Researcher: The target is the CRISPR type III-B/RAMP module-associated protein Cmr5: MSKLAELFENEAIKDFGKALRRALRIGEDYSSLVELEYVESKEQFVEAIKRFLRRYETLAKKGYKGKPLTRPKETSLVELMRLVDEYGVKLVRSALISYTLVKGGEENE

The starting nanobody, numbered sequentially along its chain: QVQLQESGGGLVQAGGSLRLSCAASGNIDDIAIIGWYRQAPGKERELVASIFSFWRSNYADSVKGRFTISRDNAKNTVYLQMNSLKPEDTAVYYCAALRYINLKSPRPSPSEMDYWGQGTQVTVSS

Folding the sequences together gives this model.
């Protein structure tokens, strides 16, 4: 099984991928994906995630169709940091971007 | 660099309350977790309560329902409200902070923390 396929099954990748997809589809947050695409170090990955989470908090408070958006879990953030250490930033960013762009899934999920 | 300054400790009767404050300054945007730790004489520091920047609080089992951690983002200050205090809560209480880059656990050990305050004594009399 490829390392990218392993990452696609990881719960933190799914959790953050869904959040990025909600931000893209509901909040038109193209910036988070562009920033992720260019990260090449753990430091840059952290900065991209911090900026995403700030944007996401604003969007989540506004909500969608009268309901607040689900926020990614703190345990998922911890796991992302571990995945970056184990797999490297380029594989983790690729998994997140690919999961975000995968066809299917509901807008509010 | 981040600087942490605690205040609010003191002497209180059992059953009483205290509120600890931790004012943070410097590169605070780098901080993922701010937490309160305590150390009783002859014991190791232990986590009391912690808060992620936006998400959730974690508590030691011994303080659940009695202590509340909260954050005032406008003042960059984290509070620990301690109610129903017991003599076994007597300790030096420390504020500590952990950067995103070093995040390895939602309940970081004292050795994982990047920055520490000077500590404030809480003494609960019988």
């Amino acid at each position: 099984m490829s390392k990218l396929a392993e990452l696609f099954e990881n719960e933190a990748i799914k959790d953050f991928g869904k959040a990025l997809r909600r931000a893209l589809r509901i909040g038109e947050d193209y910036s988070s994906l562009v920033e992720l695409e260019y990260v090449e170090s753990k430091e840059q990955f952290v900065e991209a995630i911090k900026r995403f989470l700030r944007r996401y908090e604003t969007l989540a408070k506004k909500g969608y169709k009268g309901k607040p958006l689900t926020r990614p879990k703190e345990t998922s953030l911890v796991e992302l940091m571990r995945l970056v250490d184990e797999y490297g930033v380029k594989l983790v960013r690729s998994a997140l971007i690919s999961y975000t762009l995968v066809k299917g899934g509901e807008e509010n999920e | 660099q981040v600087q942490l300054q605690e205040s609010g400790g003191g002497l209180v009767q059992a059953g009483g309350s205290l509120r600890l404050s931790c004012a943070a300054s410097g590169n605070i945007d780098d901080i993922a977790i701010i937490g309160w730790y305590r150390q009783a004489p002859g014991k190791e520091r232990e986590l009391v309560a912690s808060i992620f920047s936006f998400w959730r609080s974690n508590y030691a089992d011994s303080v659940k329902g009695r202590f509340t951690i909260s954050r005032d983002n406008a003042k960059n200050t984290v509070y620990l409200q301690m109610n129903s205090l017991k003599p076994e809560d007597t300790a030096v209480y420390y504020c500590a902070a952990l950067r995103y880059i070093n995040l390895k656990s939602p309940r970081p050990s004292p050795s994982e923390m990047d920055y520490w305050g000077q500590g404030t004594q809480v003494t609960v009399s019988s």

Every structure and binding effect here is a computer prediction, not a measurement.

Researcher: The binder's Asp29, in CDR1, forms a salt bridge with the target's Arg54 and a backbone hydrogen bond to its Lys50. Is Asp29Ser harmful or helpful to the complex?

Modeller: Neither; it is predicted to be roughly neutral. Serine keeps the backbone bond and loses the salt bridge, which seems dispensable in this setting. The starting design remains the template, our best so far.

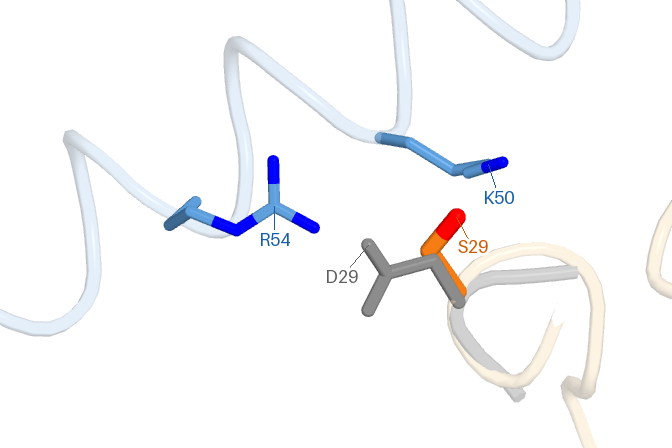
Asp29Ser beside the target's Lys50 and Arg54, with the old side chain gray, the new one orange and target residues blue. These views use one predicted model apiece and draw its polar contacts as dashes; the text goes by what most predictions agree on, which may be fewer bonds.

Researcher: Next door, Asp30 pairs with the target's Lys50 but sits near the like-charged Glu47. Before I order Asp30Tyr, does it hurt binding?

Modeller: Yes, predicted binding suffers badly, and no reliable pose emerges. Losing the charge pair could be responsible, as could fitting in a bulky ring.

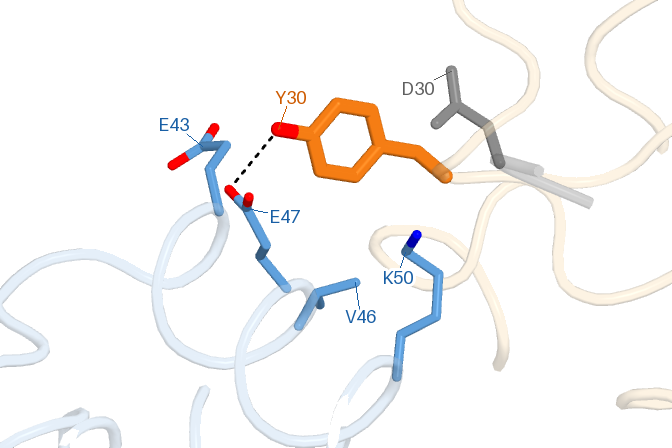
Asp30Tyr with the target's Glu43, Val46, Glu47 and Lys50.

Researcher: In CDR2, Trp55 lies against the target's Leu53, Arg71, Pro72 and Glu74. Which binds more tightly, the Trp55Val variant or the template?

Modeller: The template, by a wide predicted margin. The variant has no convincing placement, probably because valine is too short to cover this patch.

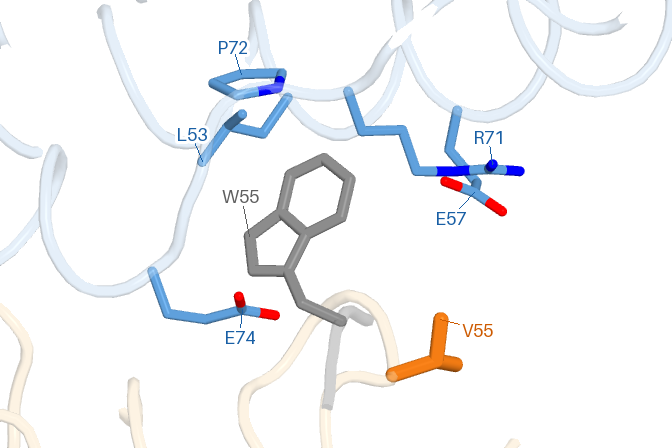
Trp55Val with the target's Leu53, Glu57, Arg71, Pro72 and Glu74.

Researcher: Ser105 in CDR3 only grazes the target's Val78. Is the effect of Ser105Asp on affinity positive, negative or null?

Modeller: Null, as modelled. Aspartate grazes Val78 too, so the position is probably too peripheral for the charge to matter. Serine stays.

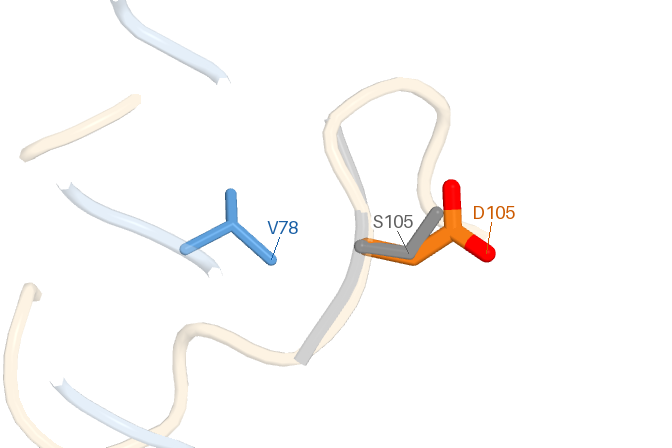
Ser105Asp near the target's Val78.

Researcher: Tyr100, also in CDR3, rests on the target's Val46, Lys50 and Leu77. Does Tyr100His make a better binder?

Modeller: No, a much worse one is predicted, without a dependable pose. The smaller, more polar ring is probably a poor partner for two hydrophobic side chains and the hydrocarbon stem of a lysine.

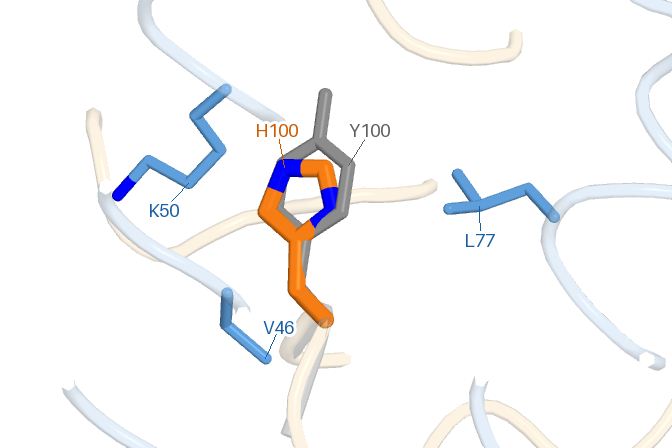
Tyr100His with the target's Val46, Lys50 and Leu77.

Researcher: Ile101 follows it, contacting the target's Lys42, Glu43 and Val46, with a backbone hydrogen bond to Lys42. How does Ile101Asp compare with the template?

Modeller: It is expected to underperform severely, and its placement is uncertain. Lys42 might seem to invite an acid, but aspartate gives up hydrophobic surface and may be repelled by Glu43.

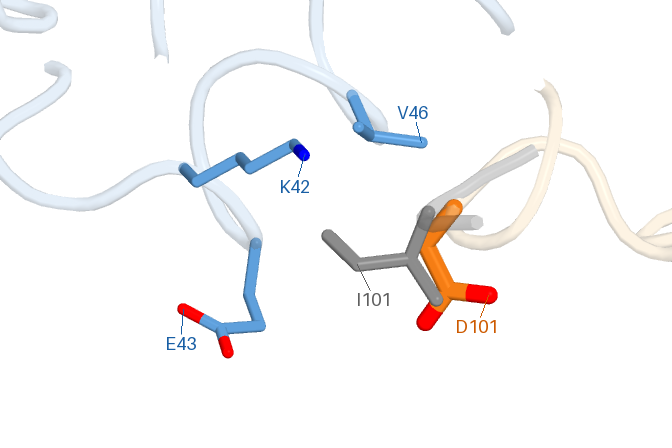
Ile101Asp with the target's Lys42, Glu43 and Val46.

Researcher: Back to Tyr100 and its seat on the target's Val46, Lys50 and Leu77. Is Tyr100Leu harmful or helpful?

Modeller: Harmful in the prediction, though less so than histidine, and again the pose is unreliable. Hydrophobicity alone seems insufficient; the site probably favors tyrosine's broad aromatic face.

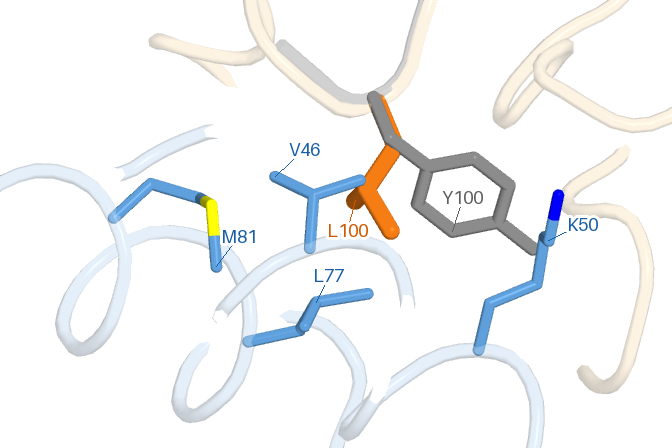
Tyr100Leu with the target's Val46, Lys50, Leu77 and Met81.

Researcher: Phe52 in CDR2 leans on the target's Glu74. Would Phe52Asp hurt binding?

Modeller: Yes, the computed loss is large, and no trustworthy complex forms. The replacement removes a nonpolar ring and puts an acid near another acid, both plausibly costly.

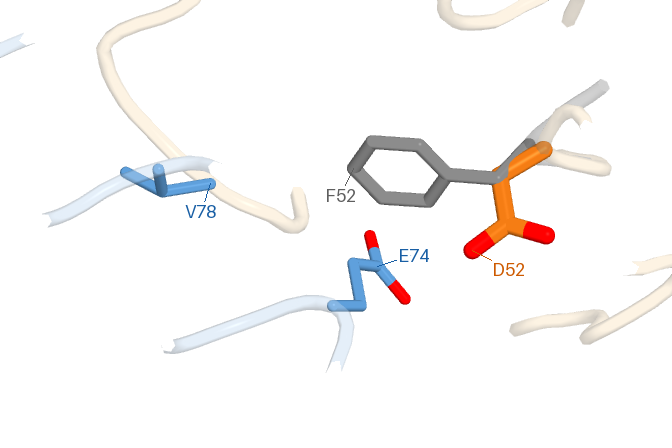
Phe52Asp with the target's Glu74 and Val78.

Researcher: Pro106 in CDR3 sits against the target's Val78. Which binds more tightly, the Pro106Ser variant or the template?

Modeller: The variant is predicted to, and it becomes the template. Serine only brushes Glu74 and Val78. Meanwhile the binder's Phe52 gains contact with Val78, and its Trp55 stops packing on Arg71 and Pro72. Removing proline's constraint may let the loops settle differently, since serine's own contacts hardly explain the gain.

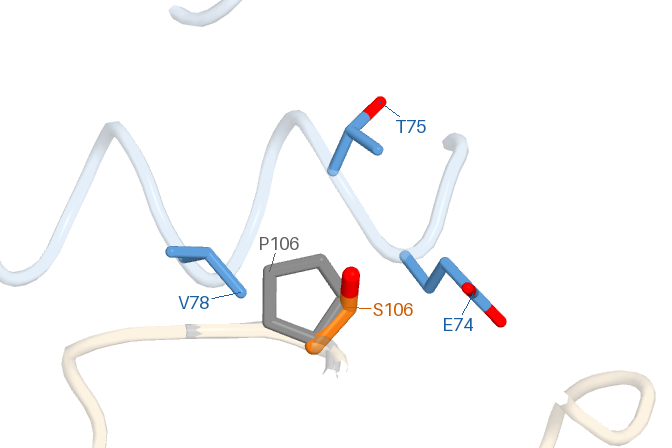
Pro106Ser with the target's Glu74, Thr75 and Val78.

Researcher: Trp55 now touches the target's Leu53, Lys73, Glu74 and Leu77, and hydrogen-bonds to the Pro72 backbone. Is the effect of Trp55Gln positive, negative or null?

Modeller: Negative, by prediction. Glutamine holds no lasting contact, while the binder's Phe52 loses Val78 and its Leu103 loses Met81. A flexible polar chain apparently cannot anchor this patch as a ring does.

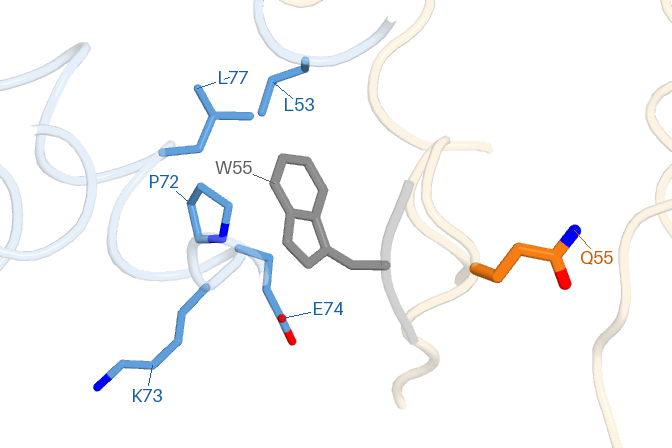
Trp55Gln with the target's Leu53, Pro72, Lys73, Glu74 and Leu77.

Researcher: Its CDR2 neighbor Arg56 makes only glancing contact with the target's Glu74. Does Arg56Val make a better binder?

Modeller: No, it looks no different in the model. Valine packs against Glu74, as does the binder's Ser106, and Trp55 regains Arg71. These extra contacts bring no evident benefit, so arginine stays.

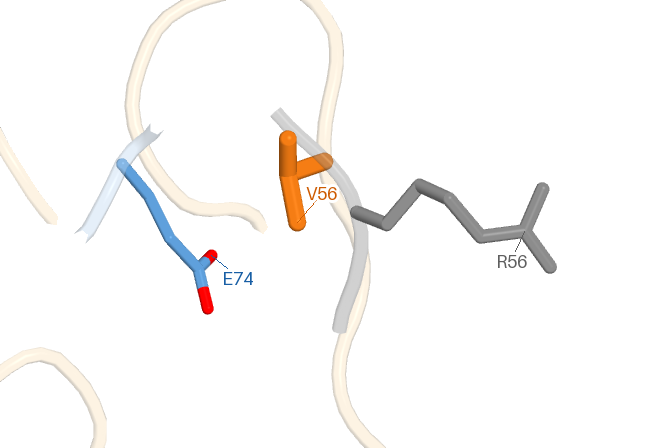
Arg56Val beside the target's Glu74.

Researcher: In this template, Ile101 rests on the target's Lys42 and Glu43 and keeps its backbone bond to Lys42. Evaluate Ile101Trp.

Modeller: It probably underperforms the template. Tryptophan makes the same contacts, and the binder's Trp55 even picks up packing on Pro72. The contacts don't explain the drop, though so large a ring may fit awkwardly.

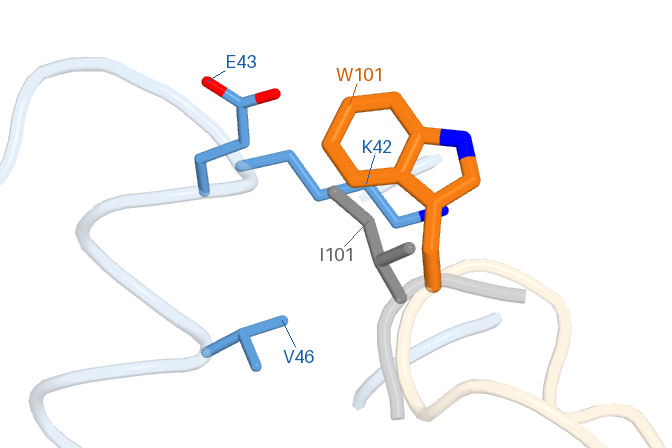
Ile101Trp with the target's Lys42, Glu43 and Val46.

Researcher: Trp55 again, with its hold on the target's Leu53, Lys73, Glu74 and Leu77 and its bond to the Pro72 backbone. Is Trp55Phe harmful or helpful?

Modeller: Helpful, the prediction says, so it joins Ser106 in the template. Phenylalanine keeps those packing partners but cannot make the hydrogen bond, and the binder's Phe52 loses Val78. Given valine and glutamine, an aromatic face seems to be what counts, and the smaller ring may sit more comfortably.

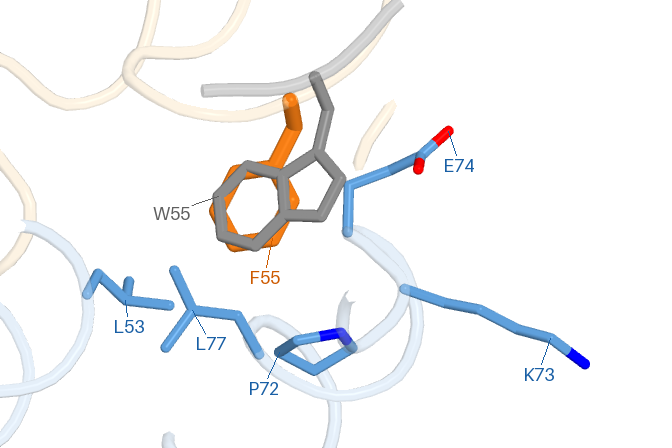
Trp55Phe with the target's Leu53, Pro72, Lys73, Glu74 and Leu77.

Researcher: That leaves Phe52 against the target's Glu74. Before Phe52Met goes on the order sheet, does it hurt binding?

Modeller: No, it is predicted to be essentially neutral. Methionine packs on Leu77 instead, suggesting that another sizeable nonpolar side chain can serve here. The template keeps phenylalanine.

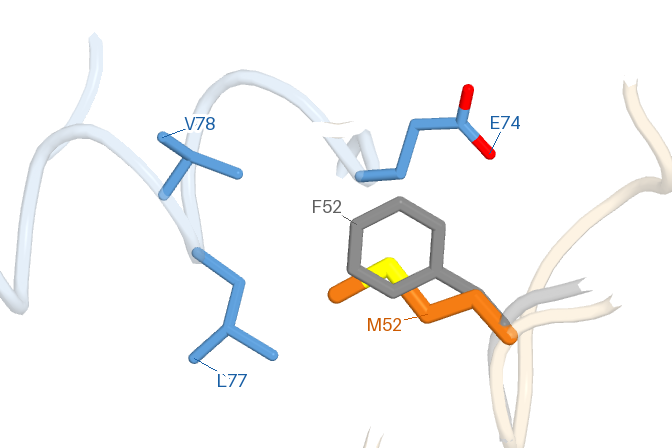
Phe52Met with the target's Glu74, Leu77 and Val78.

Researcher: Ile101 still packs on the target's Lys42 and Glu43, with the backbone bond to Lys42. Which binds more tightly, the Ile101Val variant or the template?

Modeller: Neither; they look equivalent in the model, and isoleucine stays. Valine preserves those contacts. Elsewhere the binder's Phe52 gains Val78 and Phe54 gains Lys50, while Phe55 loses Leu53. A compact, branched hydrophobe appears sufficient, where an acid and a large ring both fall short.

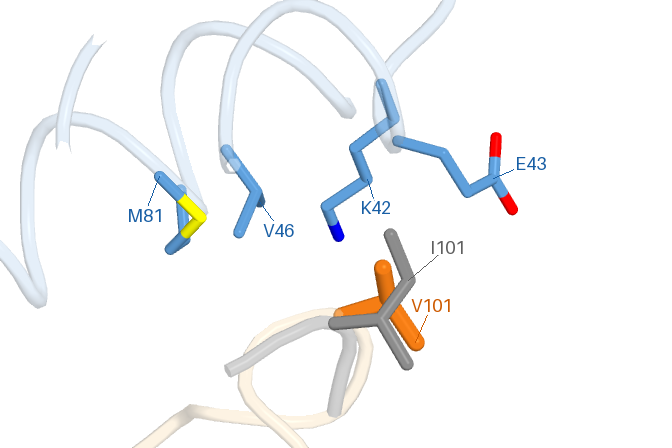
Ile101Val with the target's Lys42, Glu43, Val46 and Met81.

Researcher: Arg56 still just skims the target's Glu74. Is the effect of Arg56Asn positive, negative or null?

Modeller: The computed effect is null, and the template is unchanged. Asparagine skims Glu74 too. Basic, nonpolar and polar side chains all fare alike, so this position probably contributes little.

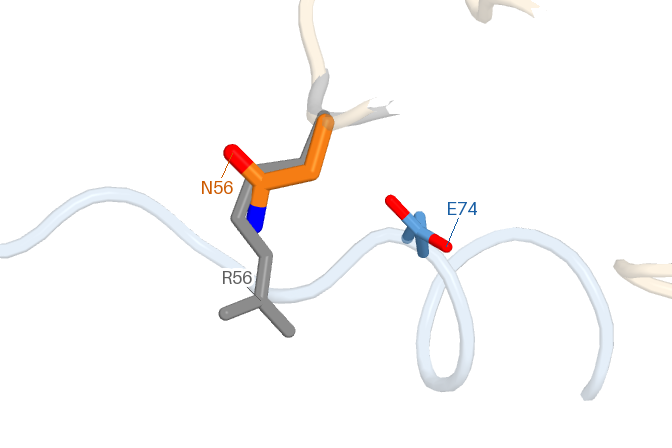
Arg56Asn beside the target's Glu74.

Researcher: Asp29 now has salt bridges to the target's Lys50 and Arg54, plus its backbone bond to Lys50, and lies near Glu47. Does Asp29Ser make this template a better binder?

Modeller: No, a worse one is predicted. Only the backbone bond remains. The same replacement was neutral earlier, but here it also removes a bridge to Lys50, which may explain the difference. A residue's value can depend on the rest of the design.

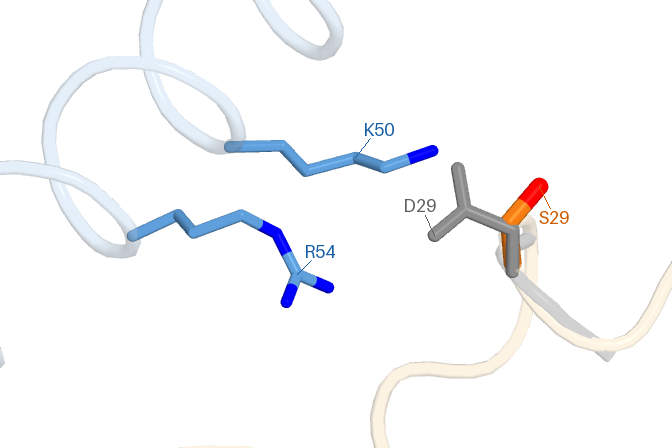
Asp29Ser in the current template, with the target's Lys50 and Arg54.

Researcher: Phe52 continues to lean on the target's Glu74. How does Phe52Tyr compare with the template?

Modeller: It is expected to underperform by a long way. Tyrosine still touches Glu74, so the contacts leave the loss unexplained. Perhaps the hydroxyl is crowded or buried without a partner, which would fit methionine being tolerated and aspartate not.

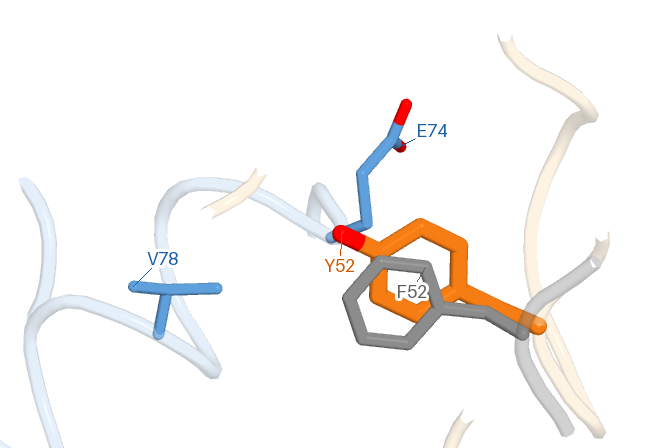
Phe52Tyr with the target's Glu74 and Val78.

Researcher: Asn58, in CDR2, hardly reaches the target's Glu74. Is Asn58Lys harmful or helpful?

Modeller: Helpful, as predicted, and it enters the template. Lysine forms a salt bridge with Glu74, and its reach and charge are the likely source of the gain. The binder's Phe52 also gains Val78 and Phe54 gains Lys50, although Phe55 loses Leu53 and Asp29 loses both salt bridges.

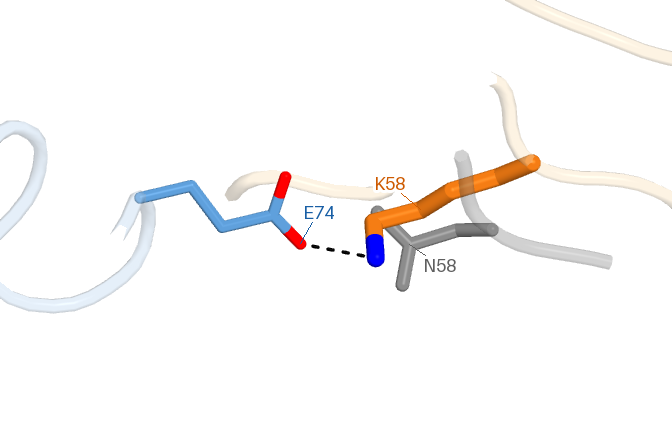
Asn58Lys beside the target's Glu74.

Researcher: Which design is best overall?

Modeller: The one carrying Trp55Phe + Asn58Lys + Pro106Ser. It is predicted to bind far better than the start, with a confidently modelled interface: QVQLQESGGGLVQAGGSLRLSCAASGNIDDIAIIGWYRQAPGKERELVASIFSFFRSKYADSVKGRFTISRDNAKNTVYLQMNSLKPEDTAVYYCAALRYINLKSSRPSPSEMDYWGQGTQVTVSS

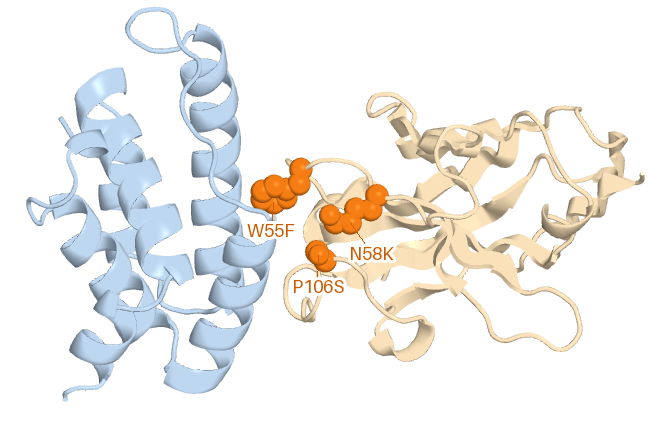
The final complex, with the target pale blue, the binder pale orange and side chains that differ from the start as orange spheres.

Researcher: What does this target want from a binder?

Modeller: The predictions favor nonpolar and aromatic side chains across its helical face. In CDR2, the binder's Phe52 covers the target's Glu74, Leu77 and Val78, and methionine can stand in. Phe55 covers Lys73, Glu74 and Leu77, a site that prefers an aromatic ring. In CDR3, they favor Tyr100 over Val46 and Lys50, and isoleucine or valine at 101, with its backbone bonded to Lys42. The binder's Phe54 and Leu103 add packing but were never varied.

They also favor lysine at binder position 58 to pair with Glu74, and serine over proline at 106. The aspartates at 29 and 30 look worth keeping, although neither forms a salt bridge in the final model. Positions 56 and 105 tolerate the replacements tried.

They argue against aspartate at 52 or 101, tyrosine at 30 or 52, valine or glutamine at 55, histidine or leucine at 100, and tryptophan at 101.